Variants of an antibody Fv against the nitrite reductase small subunit

The starting design was an antibody Fv modelled against the small subunit of nitrite reductase (NADH) from Mycobacteriales, with loops from both chains resting on the target. All structures and outcomes described here were computed by a structure prediction model, and real binding may differ.

Target sequence: MTVIDSHTSVPNDLSRDWTPACTLDALIPGRGVAVLLRGGTQAALFLLDDGRLFAVGNIDPYGRAAVMSRGLVGDRGGEPTVASPLLKQVFSLVDGRCLDDAEVSLGSFEVATVEGVVLVRGGST

Starting design: VH: QVQLQESGPGLVKPSETLSLTCTVSGFSRIDLPMHWVRQAPGKGLEWLGVINLLGKTTYNTPFTSRLTISVDTSKNQFSLKLSSVTAADTAVYYCARAYQSAFDHWGQGTLVTVSS VL: EIVLTQSPDFQSVTPKEKVTITCRASQSHGYGLHWYQQKPDQSPKLLIKHASTLESGIPSRFSGSGSGTDFTLTINSLEAEDAATYYCQQVTKNLATFGQGTKLEIK

Computed backbone of the complex, before any changes:
Amino acid sequence: MTVIDSHTSVPNDLSRDWTPACTLDALIPGRGVAVLLRGGTQAALFLLDDGRLFAVGNIDPYGRAAVMSRGLVGDRGGEPTVASPLLKQVFSLVDGRCLDDAEVSLGSFEVATVEGVVLVRGGST
Amino acid sequence: QVQLQESGPGLVKPSETLSLTCTVSGFSRIDLPMHWVRQAPGKGLEWLGVINLLGKTTYNTPFTSRLTISVDTSKNQFSLKLSSVTAADTAVYYCARAYQSAFDHWGQGTLVTVSS
Amino acid sequence: EIVLTQSPDFQSVTPKEKVTITCRASQSHGYGLHWYQQKPDQSPKLLIKHASTLESGIPSRFSGSGSGTDFTLTINSLEAEDAATYYCQQVTKNLATFGQGTKLEIK
Repeated sequence: MTVIDSHTSVPNDLSRDWTPACTLDALIPGRGVAVLLRGGTQAALFLLDDGRLFAVGNIDPYGRAAVMSRGLVGDRGGEPTVASPLLKQVFSLVDGRCLDDAEVSLGSFEVATVEGVVLVRGGST
Repeated sequence: QVQLQESGPGLVKPSETLSLTCTVSGFSRIDLPMHWVRQAPGKGLEWLGVINLLGKTTYNTPFTSRLTISVDTSKNQFSLKLSSVTAADTAVYYCARAYQSAFDHWGQGTLVTVSS
Repeated sequence: EIVLTQSPDFQSVTPKEKVTITCRASQSHGYGLHWYQQKPDQSPKLLIKHASTLESGIPSRFSGSGSGTDFTLTINSLEAEDAATYYCQQVTKNLATFGQGTKLEIK
């Protein structure tokens, strides 16, 4: 579900590939939300307990379901991670790679905040 | 574009409190974690502390008793107070913004000299 | 807690040479290792984030590699403007640490 703060404008250099997701205060630390990007791709956006923002693909590639936003946030060796709620594979929140299978990735998306609105950039690949 | 500018007195007397402000401008980029870093003349970078997106502060261990970092979101201002200063606190002070832990924007730095 | 040790502390280099700077972390973390360049009387500038990702606008002659405790910044075909001090940085959650710096000068 995507929440857009309608009072916030997006600068011209951010507007082409960027989707307004929600206000920052709508995010719950340690939990993710699903974001439908322009073009139809689903991202999972996470705010961590230390205030960092990450976005990865929302489709669990093993279960083929849009569930990663409901995954369990964790840490492996200092790297922030999310585990699939269905199949328990662990993915890096930084680049989306599966930590236990080098050939599998969720993909990752750039995240920015503009005047309290969280924006997610659609993948260029 | 995010622009960061440190300001404050350039000279502080020993035992007093060093007070600095970092003003964030450029209209569209605020709210990412903000850090203070300093650099004594001829020395390396020394991290002082952070206030994160959730408003929580974390300080480098040597400074926990003397350092206060705060933010006024209505003015886009980020502040540092360092109490009980000595000559060892003479340095260039930088504010920096972080994105996913990388400091991608830095202020120009302001020299603070602690001297009688 | 985390100590970053760079090598060398100083290197005098010739333009067009390949330069390698290392950073060793006291604890194994594969995330949050970044590289900065600082020219005299300037603020630091981010070069490489997350060990190997080139920051936008940074020339492709800069690259980073490494994982665990051992990280490397490489400058392929050094330019005169690359004379600067280079710092690695580790960030674990909200705690940041910088290496002691590596100064590069042009011969």

Binder residues carry the prefix H: (heavy chain) or L: (light chain), and target residues carry none. Numbering runs sequentially along each chain and follows no antibody scheme.

In the heavy chain, H:D31, H:N52, H:Y99 and H:Q100 formed hydrogen bonds to the target backbone at G116, D50, V111 and L53, respectively. H:Q100 also lay against F54, while H:L53 and H:L54 met the strand around G51. In the light chain, L:H29 bonded to the backbone of G77, L:Y31 covered E79, P80 and V94, L:H50 leaned on V94, and L:N94 sat against D50. Each round altered the working design, the best variant up to that point.

Round 1. H:D31Y, in CDR-H1, was predicted to weaken binding. The aspartate had formed a hydrogen bond to the backbone of target G116, whereas the tyrosine variant could not be placed with confidence. A short polar side chain may suit this spot better than a large ring. The starting sequence remained the working design.

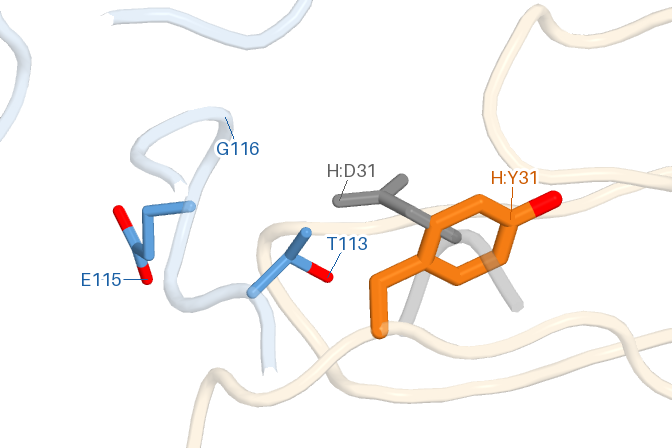
H:D31Y beside target T113, E115 and G116, with the old side chain in gray, the new one in orange and target residues in blue. Each close-up shows one of several predicted models, with close polar atoms joined by dashes; the description keeps to bonds found in a majority of the models.

Round 2. L:Y31S, in CDR-L1, was predicted to strengthen binding. The tyrosine had rested on target E79, P80 and V94. Serine instead formed hydrogen bonds to E79 through both its backbone and its side chain, and the pose shifted. The smaller residue probably let the loop approach the glutamate, a good partner for a hydroxyl group. The change was carried forward.

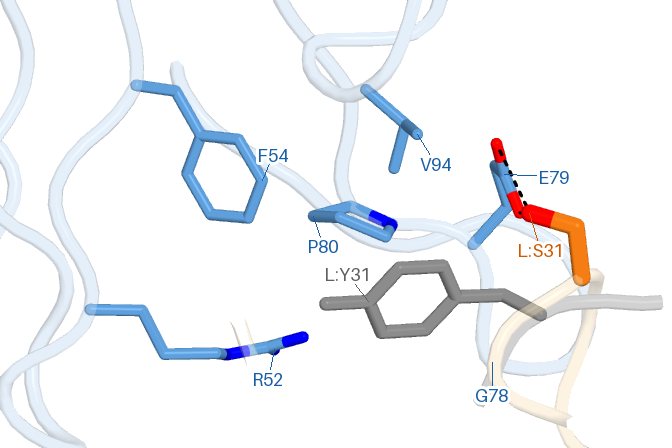
L:Y31S with target R52, F54, G78, E79, P80 and V94.

Round 3. With H:S101G, in CDR-H3, the variant outperformed the working design in silico. The serine had made no consistent contact with the target, and the glycine only grazed R52 as the binder adjusted its position. Direct contacts therefore did not explain the gain, although removing the side chain may have given the loop room or flexibility to settle. The glycine was kept.

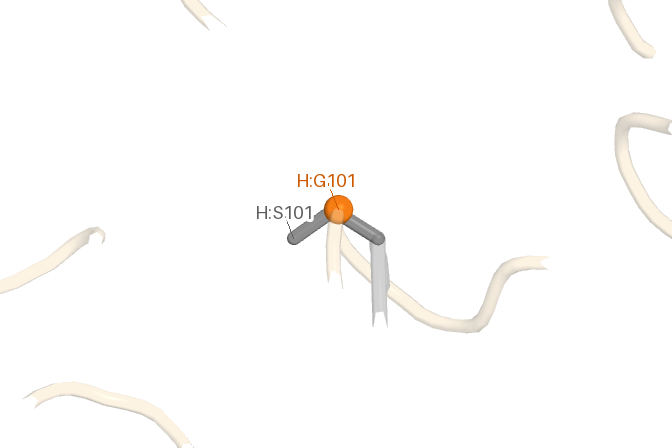
H:S101G, with no target residue close enough to be drawn.

Round 4. H:Y99V, also in CDR-H3, was strongly disfavored by the calculation. The tyrosine had lain against target V111 and formed a hydrogen bond to its backbone; with valine, no reliable binding mode emerged. Valine is much shorter and has no hydroxyl, so it presumably could neither reach that strand nor bond to it. H:Y99 was retained.

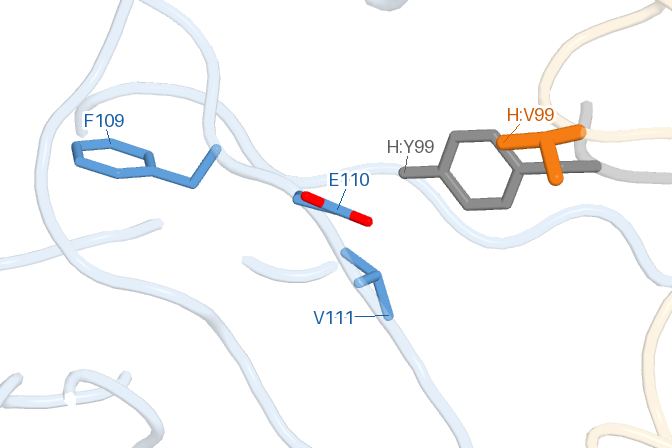
H:Y99V near target F109, E110 and V111.

Round 5. H:Q100N, at the next CDR-H3 position, was predicted to destabilize the complex severely. The glutamine had bonded to the backbone of target L53 while resting on F54, and the variant's placement was uncertain. Asparagine carries the same amide on a side chain one carbon shorter, which suggested that reach mattered here. The change was dropped.

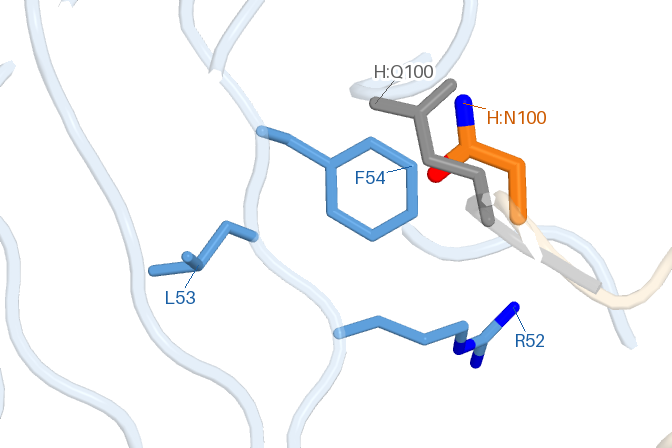
H:Q100N with target R52, L53 and F54.

Round 6. L:G30K, in CDR-L1, was predicted to diminish binding sharply. The glycine had shared a backbone-to-backbone hydrogen bond with target G77. The lysine variant sat in a different pose, where the new residue only brushed L27, D50 and G51. The close approach of the two backbones may have left no space for a side chain, and glycine stayed.

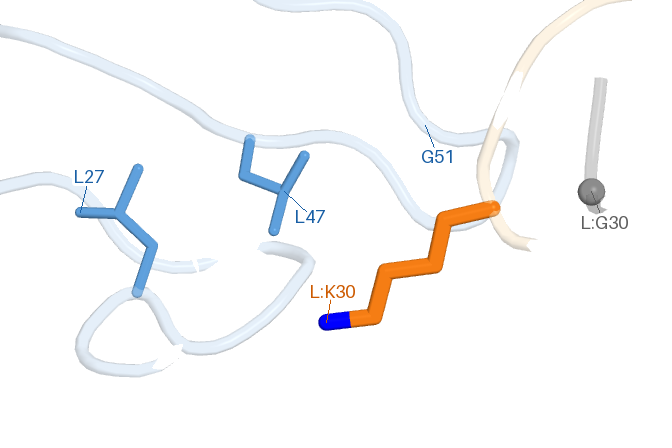
L:G30K with target L27, L47 and G51, the earlier binder overlaid on the variant's pose.

Round 7. H:L53M, in CDR-H2, underperformed in silico by a wide margin. Like the leucine, the methionine nestled against target L24 and L53, though the pose shifted. The unchanged partners left the loss unexplained; branched leucine possibly filled this hydrophobic patch better than the more flexible methionine. The working design kept its leucine.

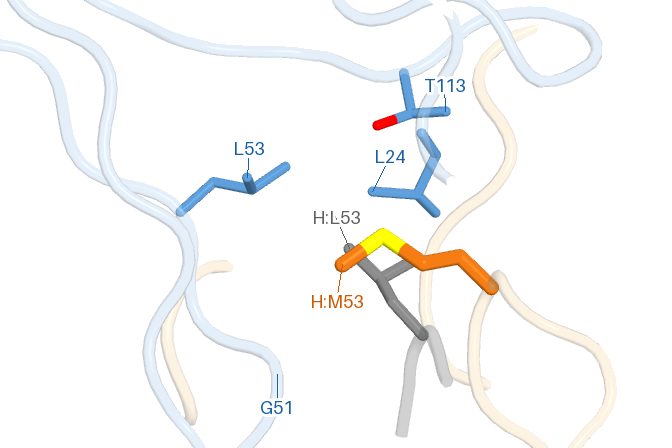
H:L53M among target L24, G51, L53 and T113.

Round 8. L:H29V, in CDR-L1, was predicted to boost binding substantially. The histidine's backbone had bonded to that of target G77, whereas valine made only faint contact with G77 and G78. Elsewhere, L:N94 in CDR-L3 gained a hydrogen bond to the backbone of D50. The benefit thus seemed indirect, perhaps because a smaller residue let the light chain seat better. Valine joined L:S31 and H:G101 in the working design.

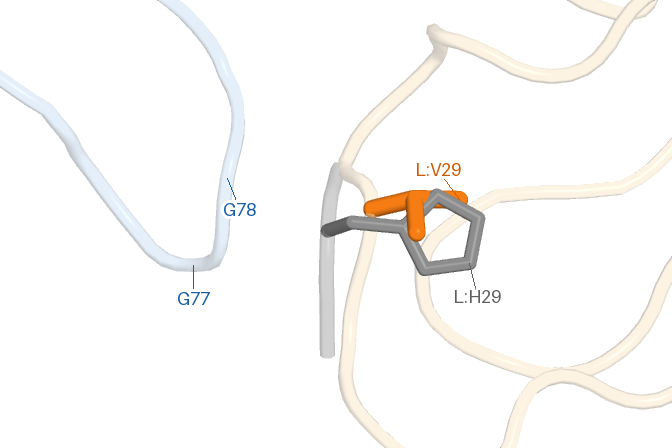
L:H29V beside target G77 and G78.

Round 9. L:G30I was heavily disfavored by the calculation. Glycine had supplied a main-chain hydrogen bond to target G77, and with isoleucine the model found no dependable arrangement. As a hydrophobic residue had now fared like a charged one, bulk or backbone geometry seemed a likelier cause than charge. The change was set aside.

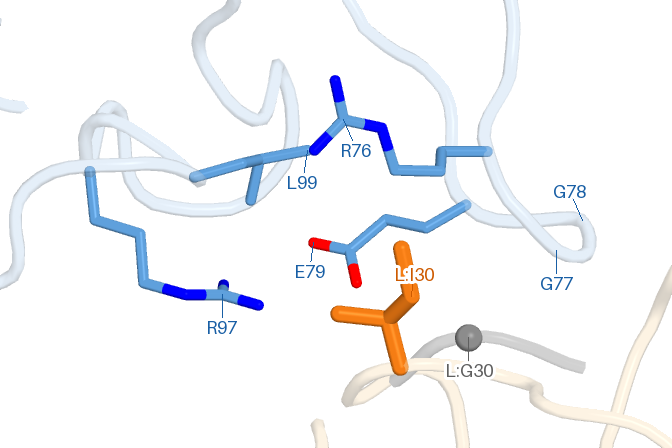
L:G30I with target R76 to E79, R97 and L99.

Round 10. H:Q100L was predicted to weaken binding greatly. Glutamine had combined a bond to the backbone of target L53 with packing against F54, but the leucine variant could not be positioned reliably. Leucine can lie against an aromatic ring, yet its side chain forms no hydrogen bonds, so hydrophobic bulk alone appeared insufficient. Glutamine was retained.

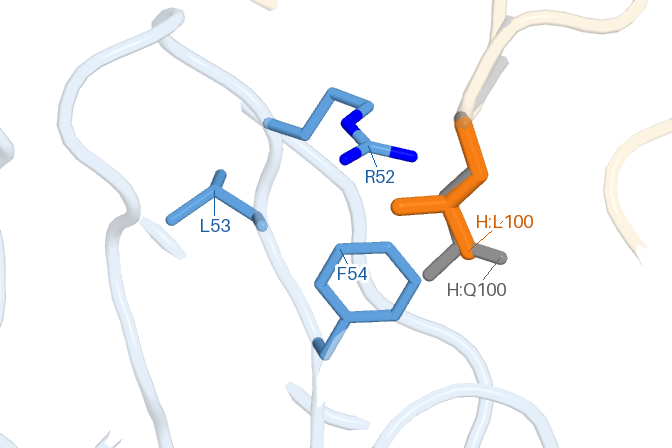
L53, R52 and F54 of the target around H:Q100L, the variant overlaid on the earlier design's pose.

Round 11. H:S28W, in CDR-H1, left predicted binding about the same. The serine had skimmed target P11 and V114, and the tryptophan found no lasting partner. This position apparently lay at the rim of the interface, where a large ring was tolerated but added nothing. The working design was unchanged.

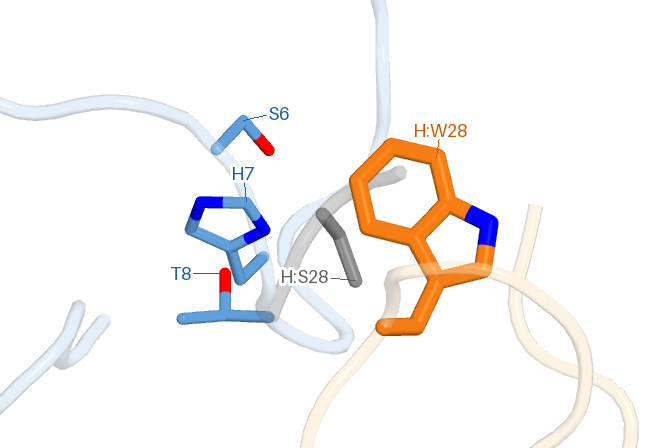
H:S28W with target S6, H7 and T8, the earlier binder overlaid on the variant's pose.

Round 12. H:Q100N, now in a design carrying L:V29, again underperformed badly in silico. This time the asparagine preserved both the bond to the backbone of target L53 and the contact with F54, in a shifted pose. Those contacts alone did not account for the loss. Making them with a shorter side chain may have drawn the rest of the binder out of its best fit, and the change was not kept.

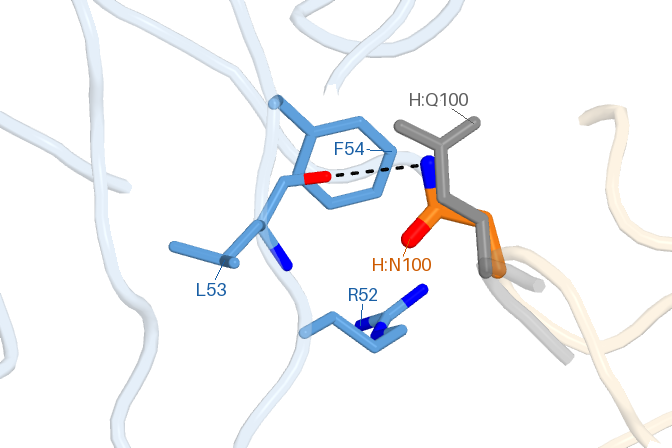
H:Q100N beside target R52, L53 and F54.

Round 13. L:H50F, in CDR-L2, was neither favored nor disfavored by the calculation. Both rings rested on target V94, although the binder moved somewhat. This contact seemed to depend on a flat surface against the valine more than on histidine's polar atoms. Histidine remained in place.

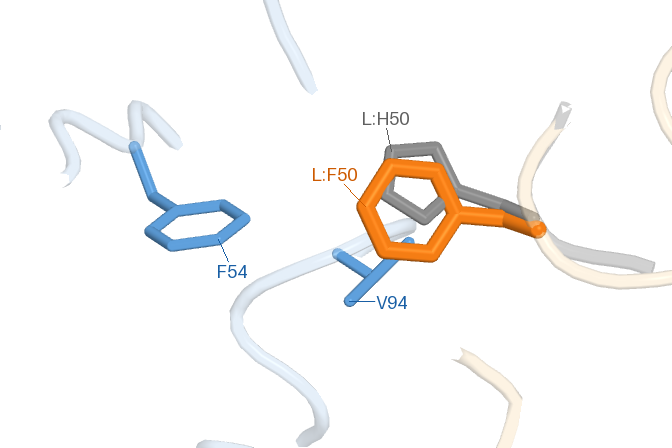
L:H50F with target F54 and V94.

Round 14. L:V29N performed about as well in silico as the working design. The pose shifted, but asparagine, like valine, only lightly touched target G77 and G78. Since polar and nonpolar residues of similar size were interchangeable, the gain in round 8 probably owed more to removing histidine than to adding hydrophobic surface. Valine was kept.

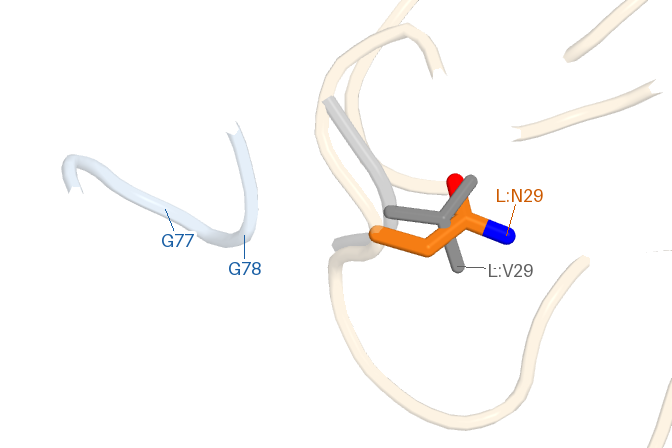
L:V29N beside target G77 and G78.

Round 15. L:G30K, this time next to L:V29, was again predicted to destabilize the complex severely. The glycine's backbone bond to target G77 gave way to a glancing contact between lysine and D50 in a different binding mode. The smaller neighbor had apparently not made a side chain acceptable here, and the change was discarded.

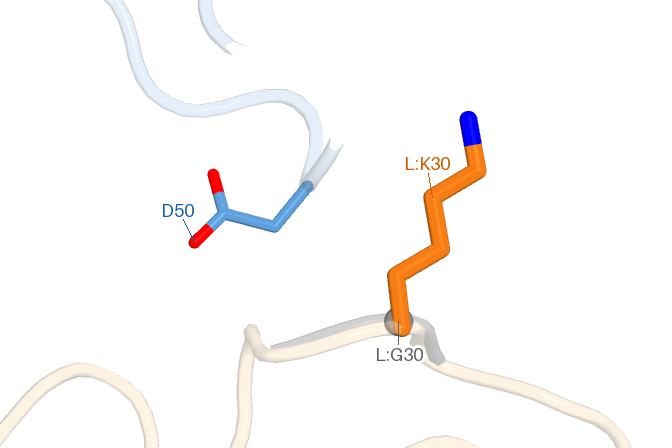
L:G30K with target D50, the earlier binder overlaid on the variant's pose.

Round 16. H:G101R, in CDR-H3, was predicted to diminish binding greatly. Where glycine had just grazed target R52, arginine formed a salt bridge with D50 but also pressed against the like-charged R52. The pose shifted, and H:D31 gained a bond to the backbone of E115. However, H:L53 lost its packing against G51, H:L54 its packing against L47, and L:N94 its bond to D50. Crowding and repulsion probably outweighed the new interactions, so glycine stayed.

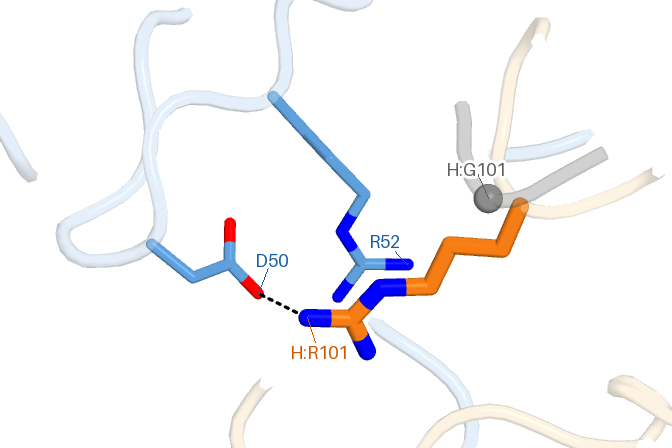
H:G101R with target D50 and R52.

Round 17. L:G30H was strongly disfavored by the calculation. Glycine had held its backbone against that of target G77, whereas the histidine variant gave no trustworthy pose. Together with lysine and isoleucine, this suggested a need for glycine's small size or its unusual backbone freedom. The change was not adopted.

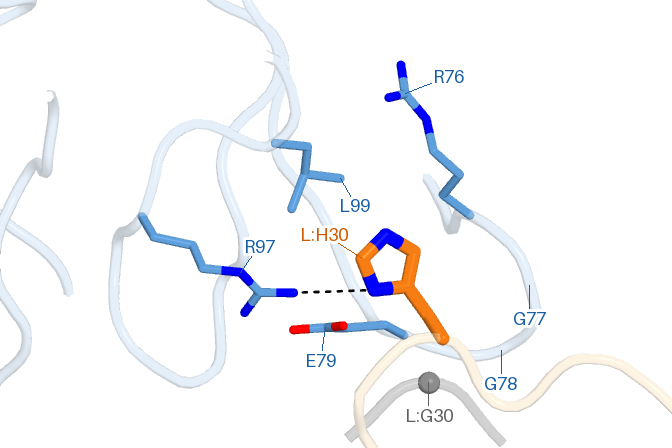
L:G30H with target R76 to E79, R97 and L99.

The best design of the series combined L:Y31S, H:S101G and L:H29V. It far outperformed the starting design in silico, and its interface was predicted with confidence.

Final design: VH: QVQLQESGPGLVKPSETLSLTCTVSGFSRIDLPMHWVRQAPGKGLEWLGVINLLGKTTYNTPFTSRLTISVDTSKNQFSLKLSSVTAADTAVYYCARAYQGAFDHWGQGTLVTVSS VL: EIVLTQSPDFQSVTPKEKVTITCRASQSVGSGLHWYQQKPDQSPKLLIKHASTLESGIPSRFSGSGSGTDFTLTINSLEAEDAATYYCQQVTKNLATFGQGTKLEIK

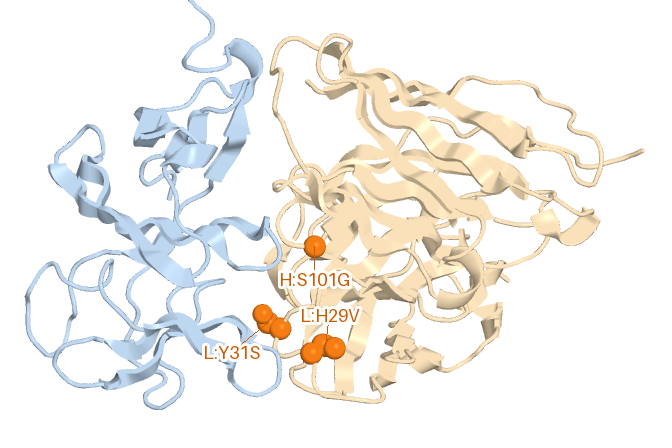
The whole final complex, with the target in pale blue, the binder in pale orange and the side chains that differ from the start as orange spheres.

Overall, the predictions favored a binder that formed hydrogen bonds to the target's exposed backbone, with hydrophobic packing alongside. In CDR-H3 they preferred tyrosine at H:99 to reach V111, and the full length and amide of glutamine at H:100 to engage L53 and F54. Leucine was preferred at H:53 against L24, G51 and L53, and aspartate over tyrosine at H:31, whose backbone bonded to T113 in the final model. H:N52 and L:N94 bonded to the backbone of D50, L:S28 bonded to that of G77, and H:L54 covered L47 and G51, though none of these was varied.

Along the target's G77 to E79 stretch, the calculation favored small residues: valine or asparagine at L:29, glycine at L:30 for the backbone bond to G77, and serine at L:31 to pair with E79. Either histidine or phenylalanine served at L:50 against V94, and glycine did best at H:101 beside R52. The predictions argued against adding a side chain at L:30, shortening H:Y99 or H:Q100, removing their polar groups, exchanging H:L53 for methionine, or placing a large positive residue next to R52, even one that gained a salt bridge.